# Antibody substitutions against a spider RNase H domain

The binder covers a largely helical patch of an RNase H type-1 domain-containing protein from Araneidae, where hydrophobic side chains lie among polar and charged ones.

Target sequence: MLLHESDLNNVSVQFFDFFTFPPWDIPQFSFLNPFSGFDKSSTAPITFQQLFHHHRYQYSSFVPIFTDGSKSDGHVGCGVVFPSDTLSYRLYTCCSVFTAELVAIFYALQEILPSNQRNFIIYTDSMSALETLSHYDNRIHPVALEILSVLQFLRNKGFNIIFCWVPSHVGISGNETADIIARFASNFSQEHFLTAILKSF

Starting antibody Fv: VH: EVQLLESGGGLVQPGGSLRLSCAASGFTFRDFEMNWVRQAPGKGLEWVSSIIPFLSRTYYADSLKGRFTISRDNSKNTLYLQMNSLRAEDTAVYYCAREYKGSLDIWGQGTLVTVSS VL: QSVLTQPPSASGTPGQRVTISCTGTSSNFGASDEVSWYQQLPGTAPKLLIYGNNKRPSGVPNRFSGSKSGTSASLAISGLRSEDFADYYCGTRLPSLNVYVFGGGTRLEIK

The two are predicted to dock like this:
Amino acid sequence: MLLHESDLNNVSVQFFDFFTFPPWDIPQFSFLNPFSGFDKSSTAPITFQQLFHHHRYQYSSFVPIFTDGSKSDGHVGCGVVFPSDTLSYRLYTCCSVFTAELVAIFYALQEILPSNQRNFIIYTDSMSALETLSHYDNRIHPVALEILSVLQFLRNKGFNIIFCWVPSHVGISGNETADIIARFASNFSQEHFLTAILKSF
Amino acid sequence: EVQLLESGGGLVQPGGSLRLSCAASGFTFRDFEMNWVRQAPGKGLEWVSSIIPFLSRTYYADSLKGRFTISRDNSKNTLYLQMNSLRAEDTAVYYCAREYKGSLDIWGQGTLVTVSS
Amino acid sequence: QSVLTQPPSASGTPGQRVTISCTGTSSNFGASDEVSWYQQLPGTAPKLLIYGNNKRPSGVPNRFSGSKSGTSASLAISGLRSEDFADYYCGTRLPSLNVYVFGGGTRLEIK
């Protein structure tokens, strides 16, 4: 009950039903890591940029989307970078950076839905978000549950969506742009609030 | 096993209102777009409306906008069609259908709506 | 005018092959749009017969086949049987997003 505020100026609130996936319909999730075997502390940023460029060549038919979440001094934002557009929101101050990372992914999926393109790859520097999506159980983070539900729907619509980890702060421009707009969004005057109502609370 | 069952059809006067329901079973309802398709007596199939399971995004045939409202309740595995300001030309069998990869792969048996004075 | 045009009728004899055409006549329907086919037996609901231009759902016999070239699609039924007497509809999702259209239907008679 303490998670509800029903009368906030210019606040967008998203509510989701509780559910569990039936055993035969548990989402399959995997992600790519083309940087496996390279240590950030011992590898030059240009090497990561070259690895990313090679990866993009292999996946040139996939539309790239970058996502990031940011929290500083209780201000929370998320950002989504598409080839020709950006999307960013300020989130409610009680959201963790981990929640912001997941919310960015959720908003990316919302923008995929009306697209006439079918092949997408979503980049995040949050290994925690990718691991959470990879290990569904009945205690999963509420936003991650919603992401998995949307992914099941998009699969049934004929979308092909791949996730890929990228290292932060090594000059991968889409990821750095997502970080910048997420930080900038935390200073917006209007909050967007994503709330899941969980019966198991 | 996979089933769709429409209900709520009947006789109604022009200008009247009617609410159709479609009960779904045997599949994960929230994973799919749902559609209404109608067929007037002796005529072909006409798509009416669709709704996706998330964000309540809805789409309508141009001739029907403003009079019909599609909705769904994922917790009850139920699809709805609210029909207002009914006209004689709305007389048809109304089918509920599940969308899968661009086609309507599962259909109900339909419910008849008759609009007549 | 309809986006998808079908002949109003077709006929064949048992054992023969028949084709039913579905032609896009609107600039909104292009070569990349996929066609599905539906069979409607007398007094019953439609049933998906072909999806993705040429793919059969489980339980649909391989004597039903589909093809598409440019803006023209075809349903072929080989080895015609008396139970194939039905109305056949083509359908597609238009590029204008989440708008479905059906052809006018083709009544297949088995003589």

All structures and outcomes here are computed, and none is measured. Numbering runs sequentially along each chain, and residues marked heavy or light belong to the antibody.

At the start, heavy CDR-H2 covers target Gln110, Leu113, Val150 and Phe153. Heavy Glu33 and Glu99 form salt bridges with target Lys157, heavy Phe32 and Tyr100 meet target Asn156, and CDR-H1 reaches target Phe19 and Asp25.

## Heavy E99L and light L97V

Would these substitutions strengthen the antibody's grip?

Prediction: No, the modelled grip weakens greatly. Leucine cannot replace the salt bridge from heavy Glu99 to target Lys157, and no reliable pose emerges. Light Leu97 has no steady contact to lose, so the missing charge is the likelier cause.

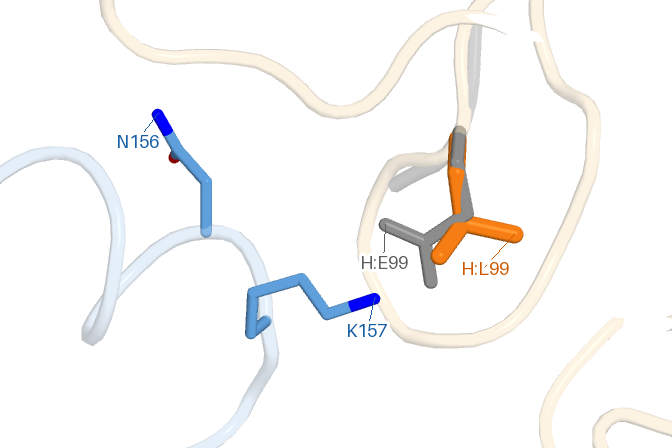
Heavy E99L is overlaid on the earlier pose near target Asn156 and Lys157, with the old side chain gray, the new orange and target residues blue. Only one of the repeated predictions is pictured each time, with dashes for its possible hydrogen bonds; a bond that most other predictions lack is treated as absent in the text.

## Heavy I52Y and L55R

Would this pair raise or lower binding?

Prediction: Raise it, most likely. Heavy Tyr52 keeps isoleucine's contact with target Phe153 and adds Leu113, plausibly because its ring spans both hydrophobic side chains. Heavy residue 55 trades target Gln110 for Phe106. Either change could be responsible, and both enter the best design so far.

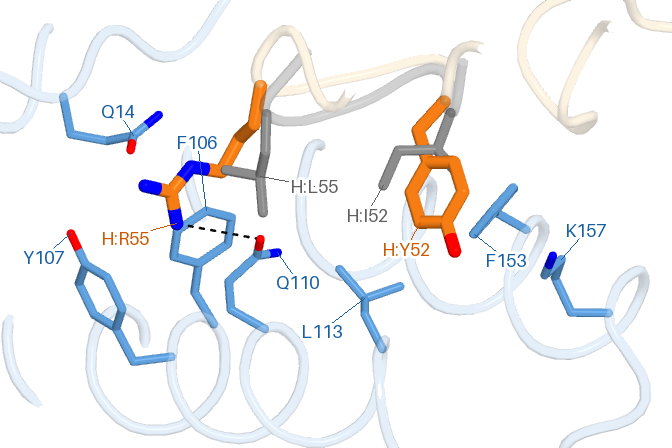
Heavy I52Y and L55R appear with target Phe106, Gln110, Leu113 and Phe153.

## Heavy T28P and P53G

Do these substitutions affect binding at all?

Prediction: Yes, they are expected to weaken it. Heavy Thr28 lies against target Pro22 and hydrogen-bonds to Asp25, whereas proline, lacking a hydroxyl, only grazes Asp25. Heavy Gly53 loses most of proline's contact with target Phe153. New contacts, heavy Tyr52 with target Lys157 and light Pro95 with target Asn116, do not compensate.

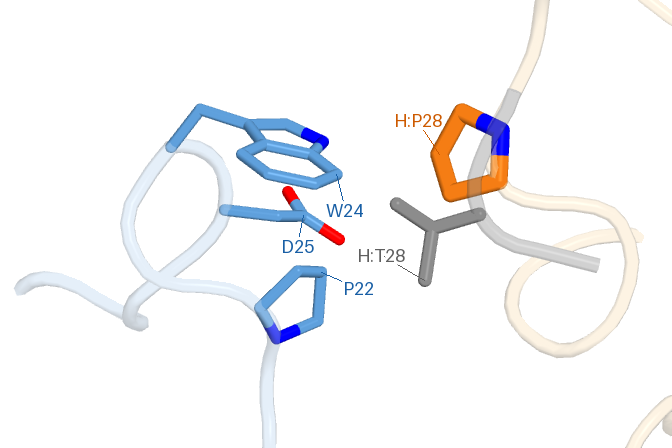
Heavy T28P appears with target Pro22, Trp24 and Asp25.

## Heavy R30D and Y100Q

Does this variant gain affinity?

Prediction: No, computed affinity falls sharply. Heavy Arg30 normally rests against target Phe19, and heavy Tyr100 against target Asn156. Smaller replacements may lose both contacts, but the variant cannot be placed reliably.

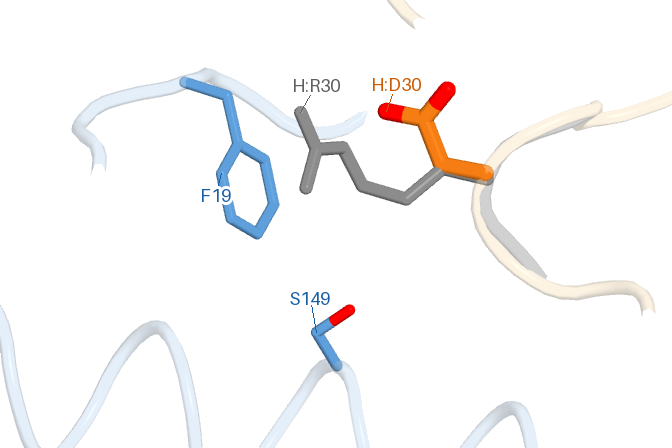
Heavy R30D is overlaid on the earlier pose near target Phe19 and Ser149.

## Heavy R30S and F54P

Is this pair affinity-enhancing, affinity-reducing or affinity-neutral?

Prediction: Strongly affinity-reducing, with no dependable pose. Besides the arginine beside target Phe19, the variant gives up the heavy Phe54 ring that covers target Leu113, Val150 and Phe153. Proline probably cannot fill that hydrophobic space.

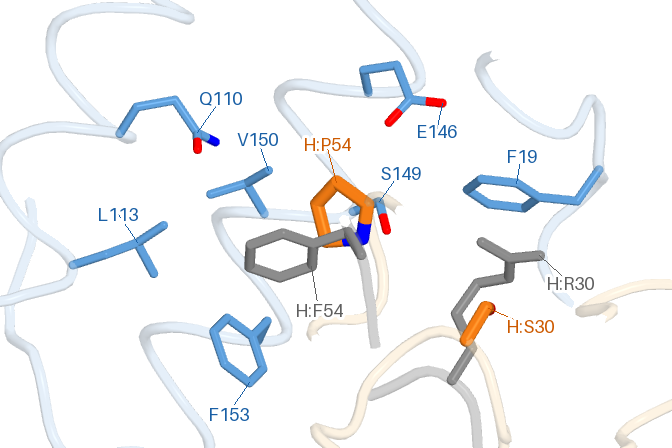
Heavy R30S and F54P appear with target Phe19, Leu113, Val150 and Phe153.

## Heavy Y100D and light S96R

Would these changes tighten the grip?

Prediction: No, the modelled grip is far weaker and the pose uncertain. Aspartate removes the ring against target Asn156, while a bulky arginine replaces light Ser96, which only brushes target Asn116. Either could hurt.

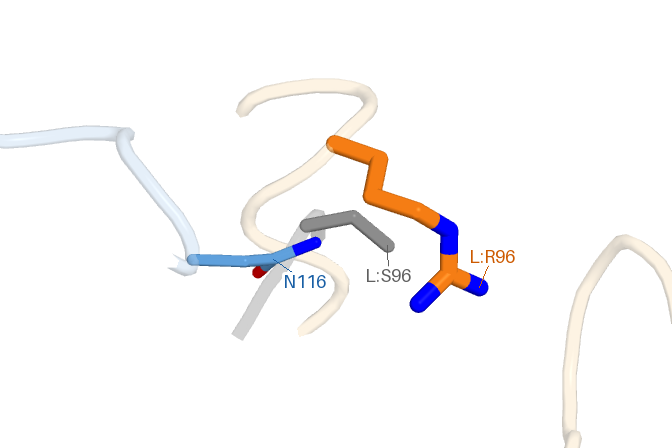
Light S96R appears with target Asn116.

## Light S96G and Y100H

Relative to the best design so far, would binding rise or fall?

Prediction: Fall steeply, most likely. Light Ser96 hardly reaches target Asn116, and light Tyr100 has no steady target contact, yet the variant lacks a reliable pose. The contacts do not explain this.

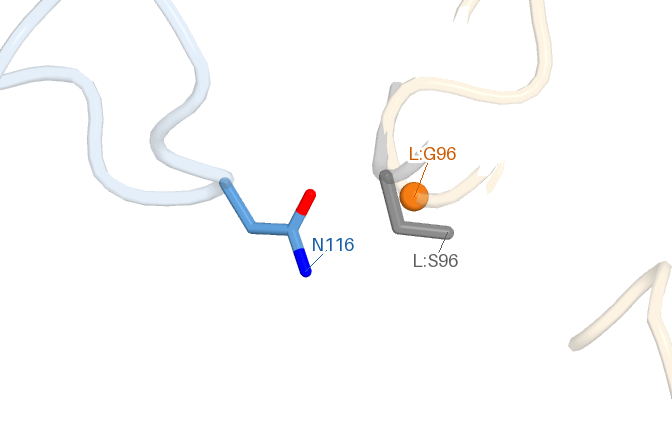
Light S96G is overlaid on the earlier pose near target Asn116.

## Heavy R30Y and light Y100R

Does this pair make any difference to binding?

Prediction: Yes, computed binding is much weaker, with no clear pose. Tyrosine replaces the arginine against target Phe19, and light position 100, without steady target contact, gains a charge. Their effects cannot be separated.

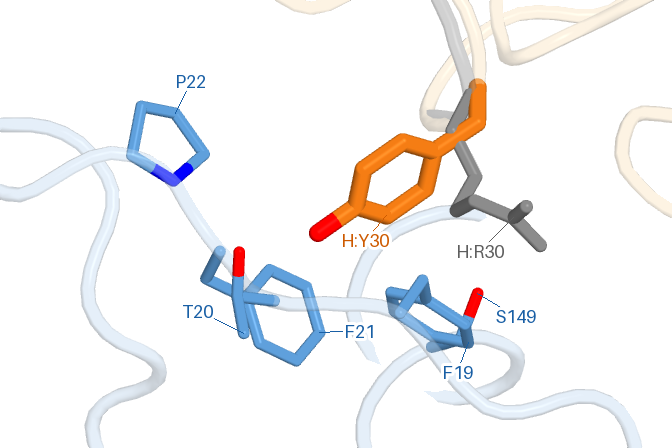
Heavy R30Y is overlaid on the earlier pose near target Phe19, Phe21 and Pro22.

## Heavy Y52H and P53S

Are these gain-of-affinity substitutions?

Prediction: No, expected affinity drops greatly. Heavy Tyr52 and Pro53 both press on target Phe153, and the tyrosine also on Leu113. More polar replacements probably suit this hydrophobic surface poorly, though no trustworthy pose shows how.

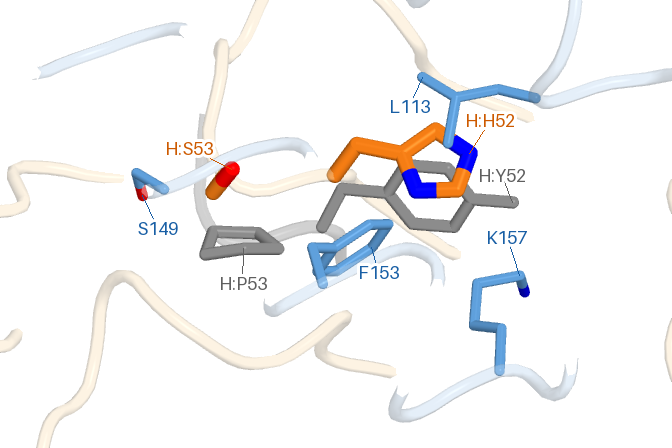
Heavy Y52H and P53S appear with target Leu113, Phe153 and Lys157.

## Heavy R30E and Y100R

Does this pair enhance, reduce or preserve affinity?

Prediction: It strongly reduces modelled affinity, leaving the pose unresolved. The charge beside target Phe19 is reversed and the ring against target Asn156 is gone, and both may contribute.

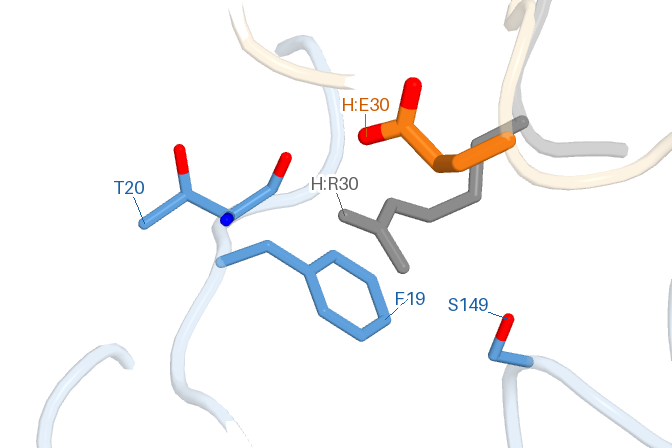
Heavy R30E appears with target Phe19, Thr20 and Ser149.

## Heavy R30I

Would this substitution strengthen the grip?

Prediction: No, it weakens the modelled grip. Isoleucine still touches target Phe19, so contact alone seems insufficient. Arginine's length or positive charge, which can interact favorably with an aromatic ring, may matter.

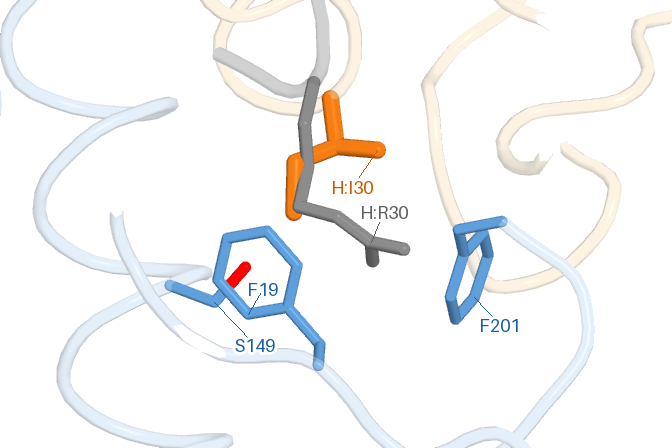
Heavy R30I appears with target Phe19, Ser149 and Phe201.

## Light P95G

Would this change raise or lower binding?

Prediction: Neither; computed binding stays about the same. Light Pro95 only skims target Pro114 and Asn116, and glycine still skims Asn116, so there seems little to lose. The best design so far keeps proline.

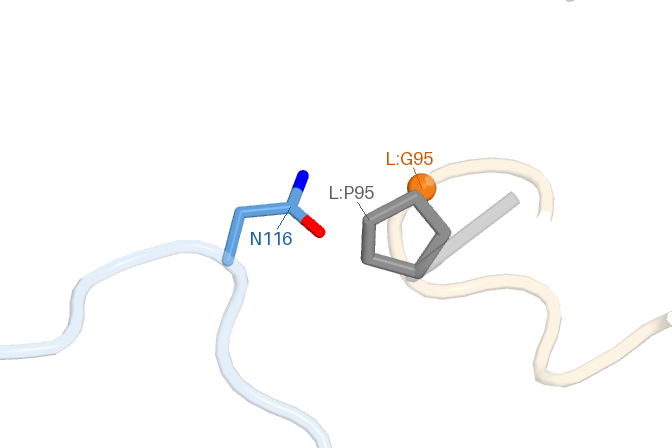
Light P95G appears with target Asn116.

## Heavy R30Y and E99L

Do these substitutions do anything to binding?

Prediction: Yes, they are expected to weaken it severely. The variant loses the arginine on target Phe19 and a salt bridge to target Lys157, and has no reliable pose. Both substitutions fare badly in earlier pairs, but neither is tested alone.

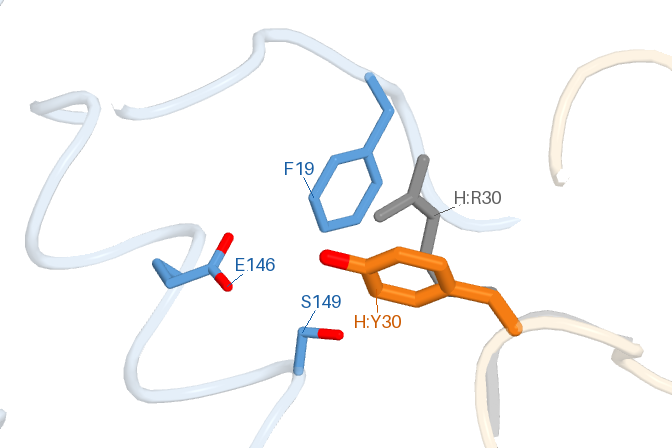
Heavy R30Y is overlaid on the earlier pose near target Phe19, Glu146 and Ser149.

## Heavy F32L and E99P

Is this a gain-of-affinity variant?

Prediction: No, computed affinity is far lower and the pose unclear. Leucine replaces the heavy Phe32 ring against target Asn156. Proline removes the heavy Glu99 charge that pairs with target Lys157, and may also distort CDR-H3.

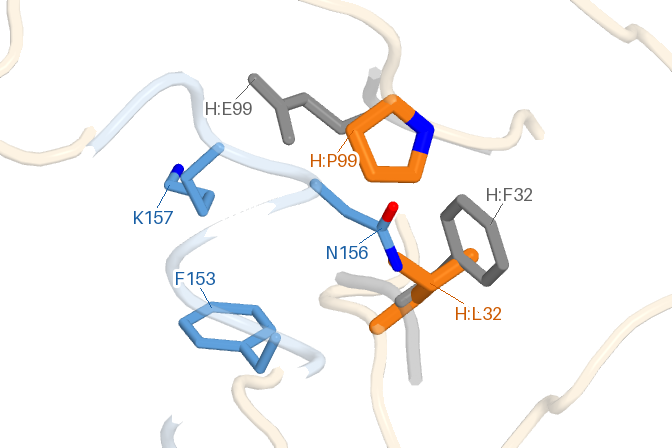
Heavy F32L and E99P are overlaid on the earlier pose near target Phe153, Asn156 and Lys157.

## Heavy Y100P

Is this substitution affinity-enhancing, affinity-reducing or affinity-neutral?

Prediction: Strongly affinity-reducing, without a dependable pose. Every replacement tried here removes the ring against target Asn156, suggesting that this packing matters. Proline may also disturb the backbone hydrogen bond from neighboring heavy Lys101 to that asparagine.

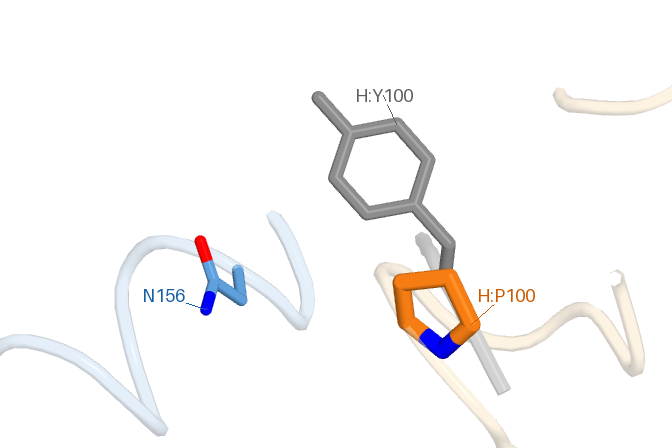
Heavy Y100P appears with target Asn156.

## Heavy R57Y

Would this substitution give a firmer grip?

Prediction: Yes, it strengthens modelled binding. Heavy Arg57 contacts target Leu113, while tyrosine covers both Leu113 and Pro114. An uncharged ring plausibly suits these nonpolar residues better. This variant becomes the best design so far.

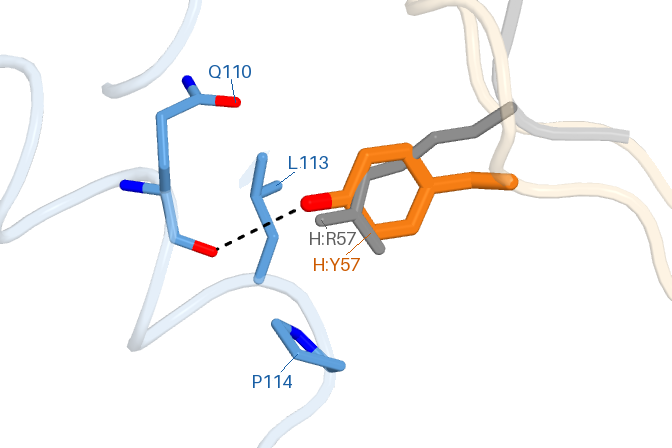
Heavy R57Y appears with target Gln110, Leu113 and Pro114.

## Heavy G102D and light P95R

Would this pair be expected to raise or lower binding?

Prediction: Raise it, most likely. Heavy Gly102 has no steady contact, but aspartate forms salt bridges with target Arg118 and Lys157. Light Arg95 keeps proline's contact with target Asn116 and adds Arg118, despite their like charges.

Heavy Tyr52 and light Asn98 gain hydrogen bonds to the target backbone at Leu113 and Pro114, respectively. Heavy Thr28 and Glu99 lose packing against target Asp25 and Lys157 but keep their polar interactions. The new salt bridges are a plausible cause, though neither substitution is isolated. Both are kept.

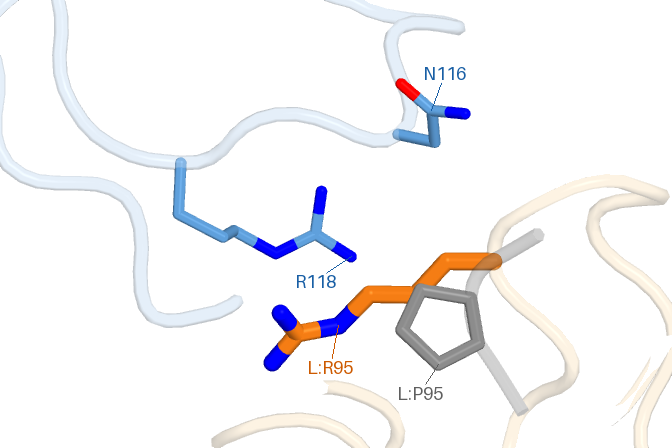
Light P95R appears with target Asn116 and Arg118.

## Heavy I52Y, L55R, R57Y and G102D with light P95R

The best design overall carries these substitutions. It is predicted to bind far better than the start, with a confidently modelled interface.

Final sequence: VH: EVQLLESGGGLVQPGGSLRLSCAASGFTFRDFEMNWVRQAPGKGLEWVSSIYPFRSYTYYADSLKGRFTISRDNSKNTLYLQMNSLRAEDTAVYYCAREYKDSLDIWGQGTLVTVSS VL: QSVLTQPPSASGTPGQRVTISCTGTSSNFGASDEVSWYQQLPGTAPKLLIYGNNKRPSGVPNRFSGSKSGTSASLAISGLRSEDFADYYCGTRLRSLNVYVFGGGTRLEIK

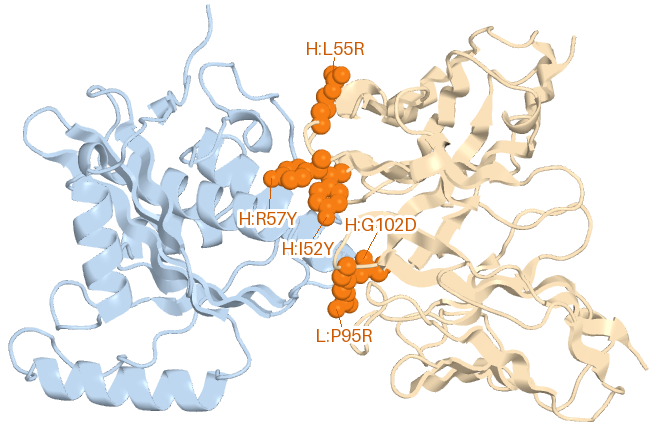
The final complex shows the target in pale blue, the binder in pale orange and side chains that differ from the start as orange spheres.

## What this target wants from a binder

The predictions favor aromatic side chains at heavy 52, 54 and 57, with proline at heavy 53, over target Leu113, Pro114, Val150 and Phe153. They favor acidic residues at heavy 33, 99 and 102 around target Lys157, the last also reaching Arg118. They also support keeping heavy Phe32 and Tyr100 against target Asn156, heavy Arg30 against target Phe19, and heavy Thr28 bonded to target Asp25.

The evidence is most direct at heavy 30, 57 and 100, each of which is changed alone. Overall, the predictions argue against shrinking the contacting rings, removing acidic partners of target Lys157, replacing heavy Arg30 or introducing proline at heavy-chain contacts. Light Tyr100 also seems worth keeping, since both variants that alter it fare poorly even though it has no steady target contact.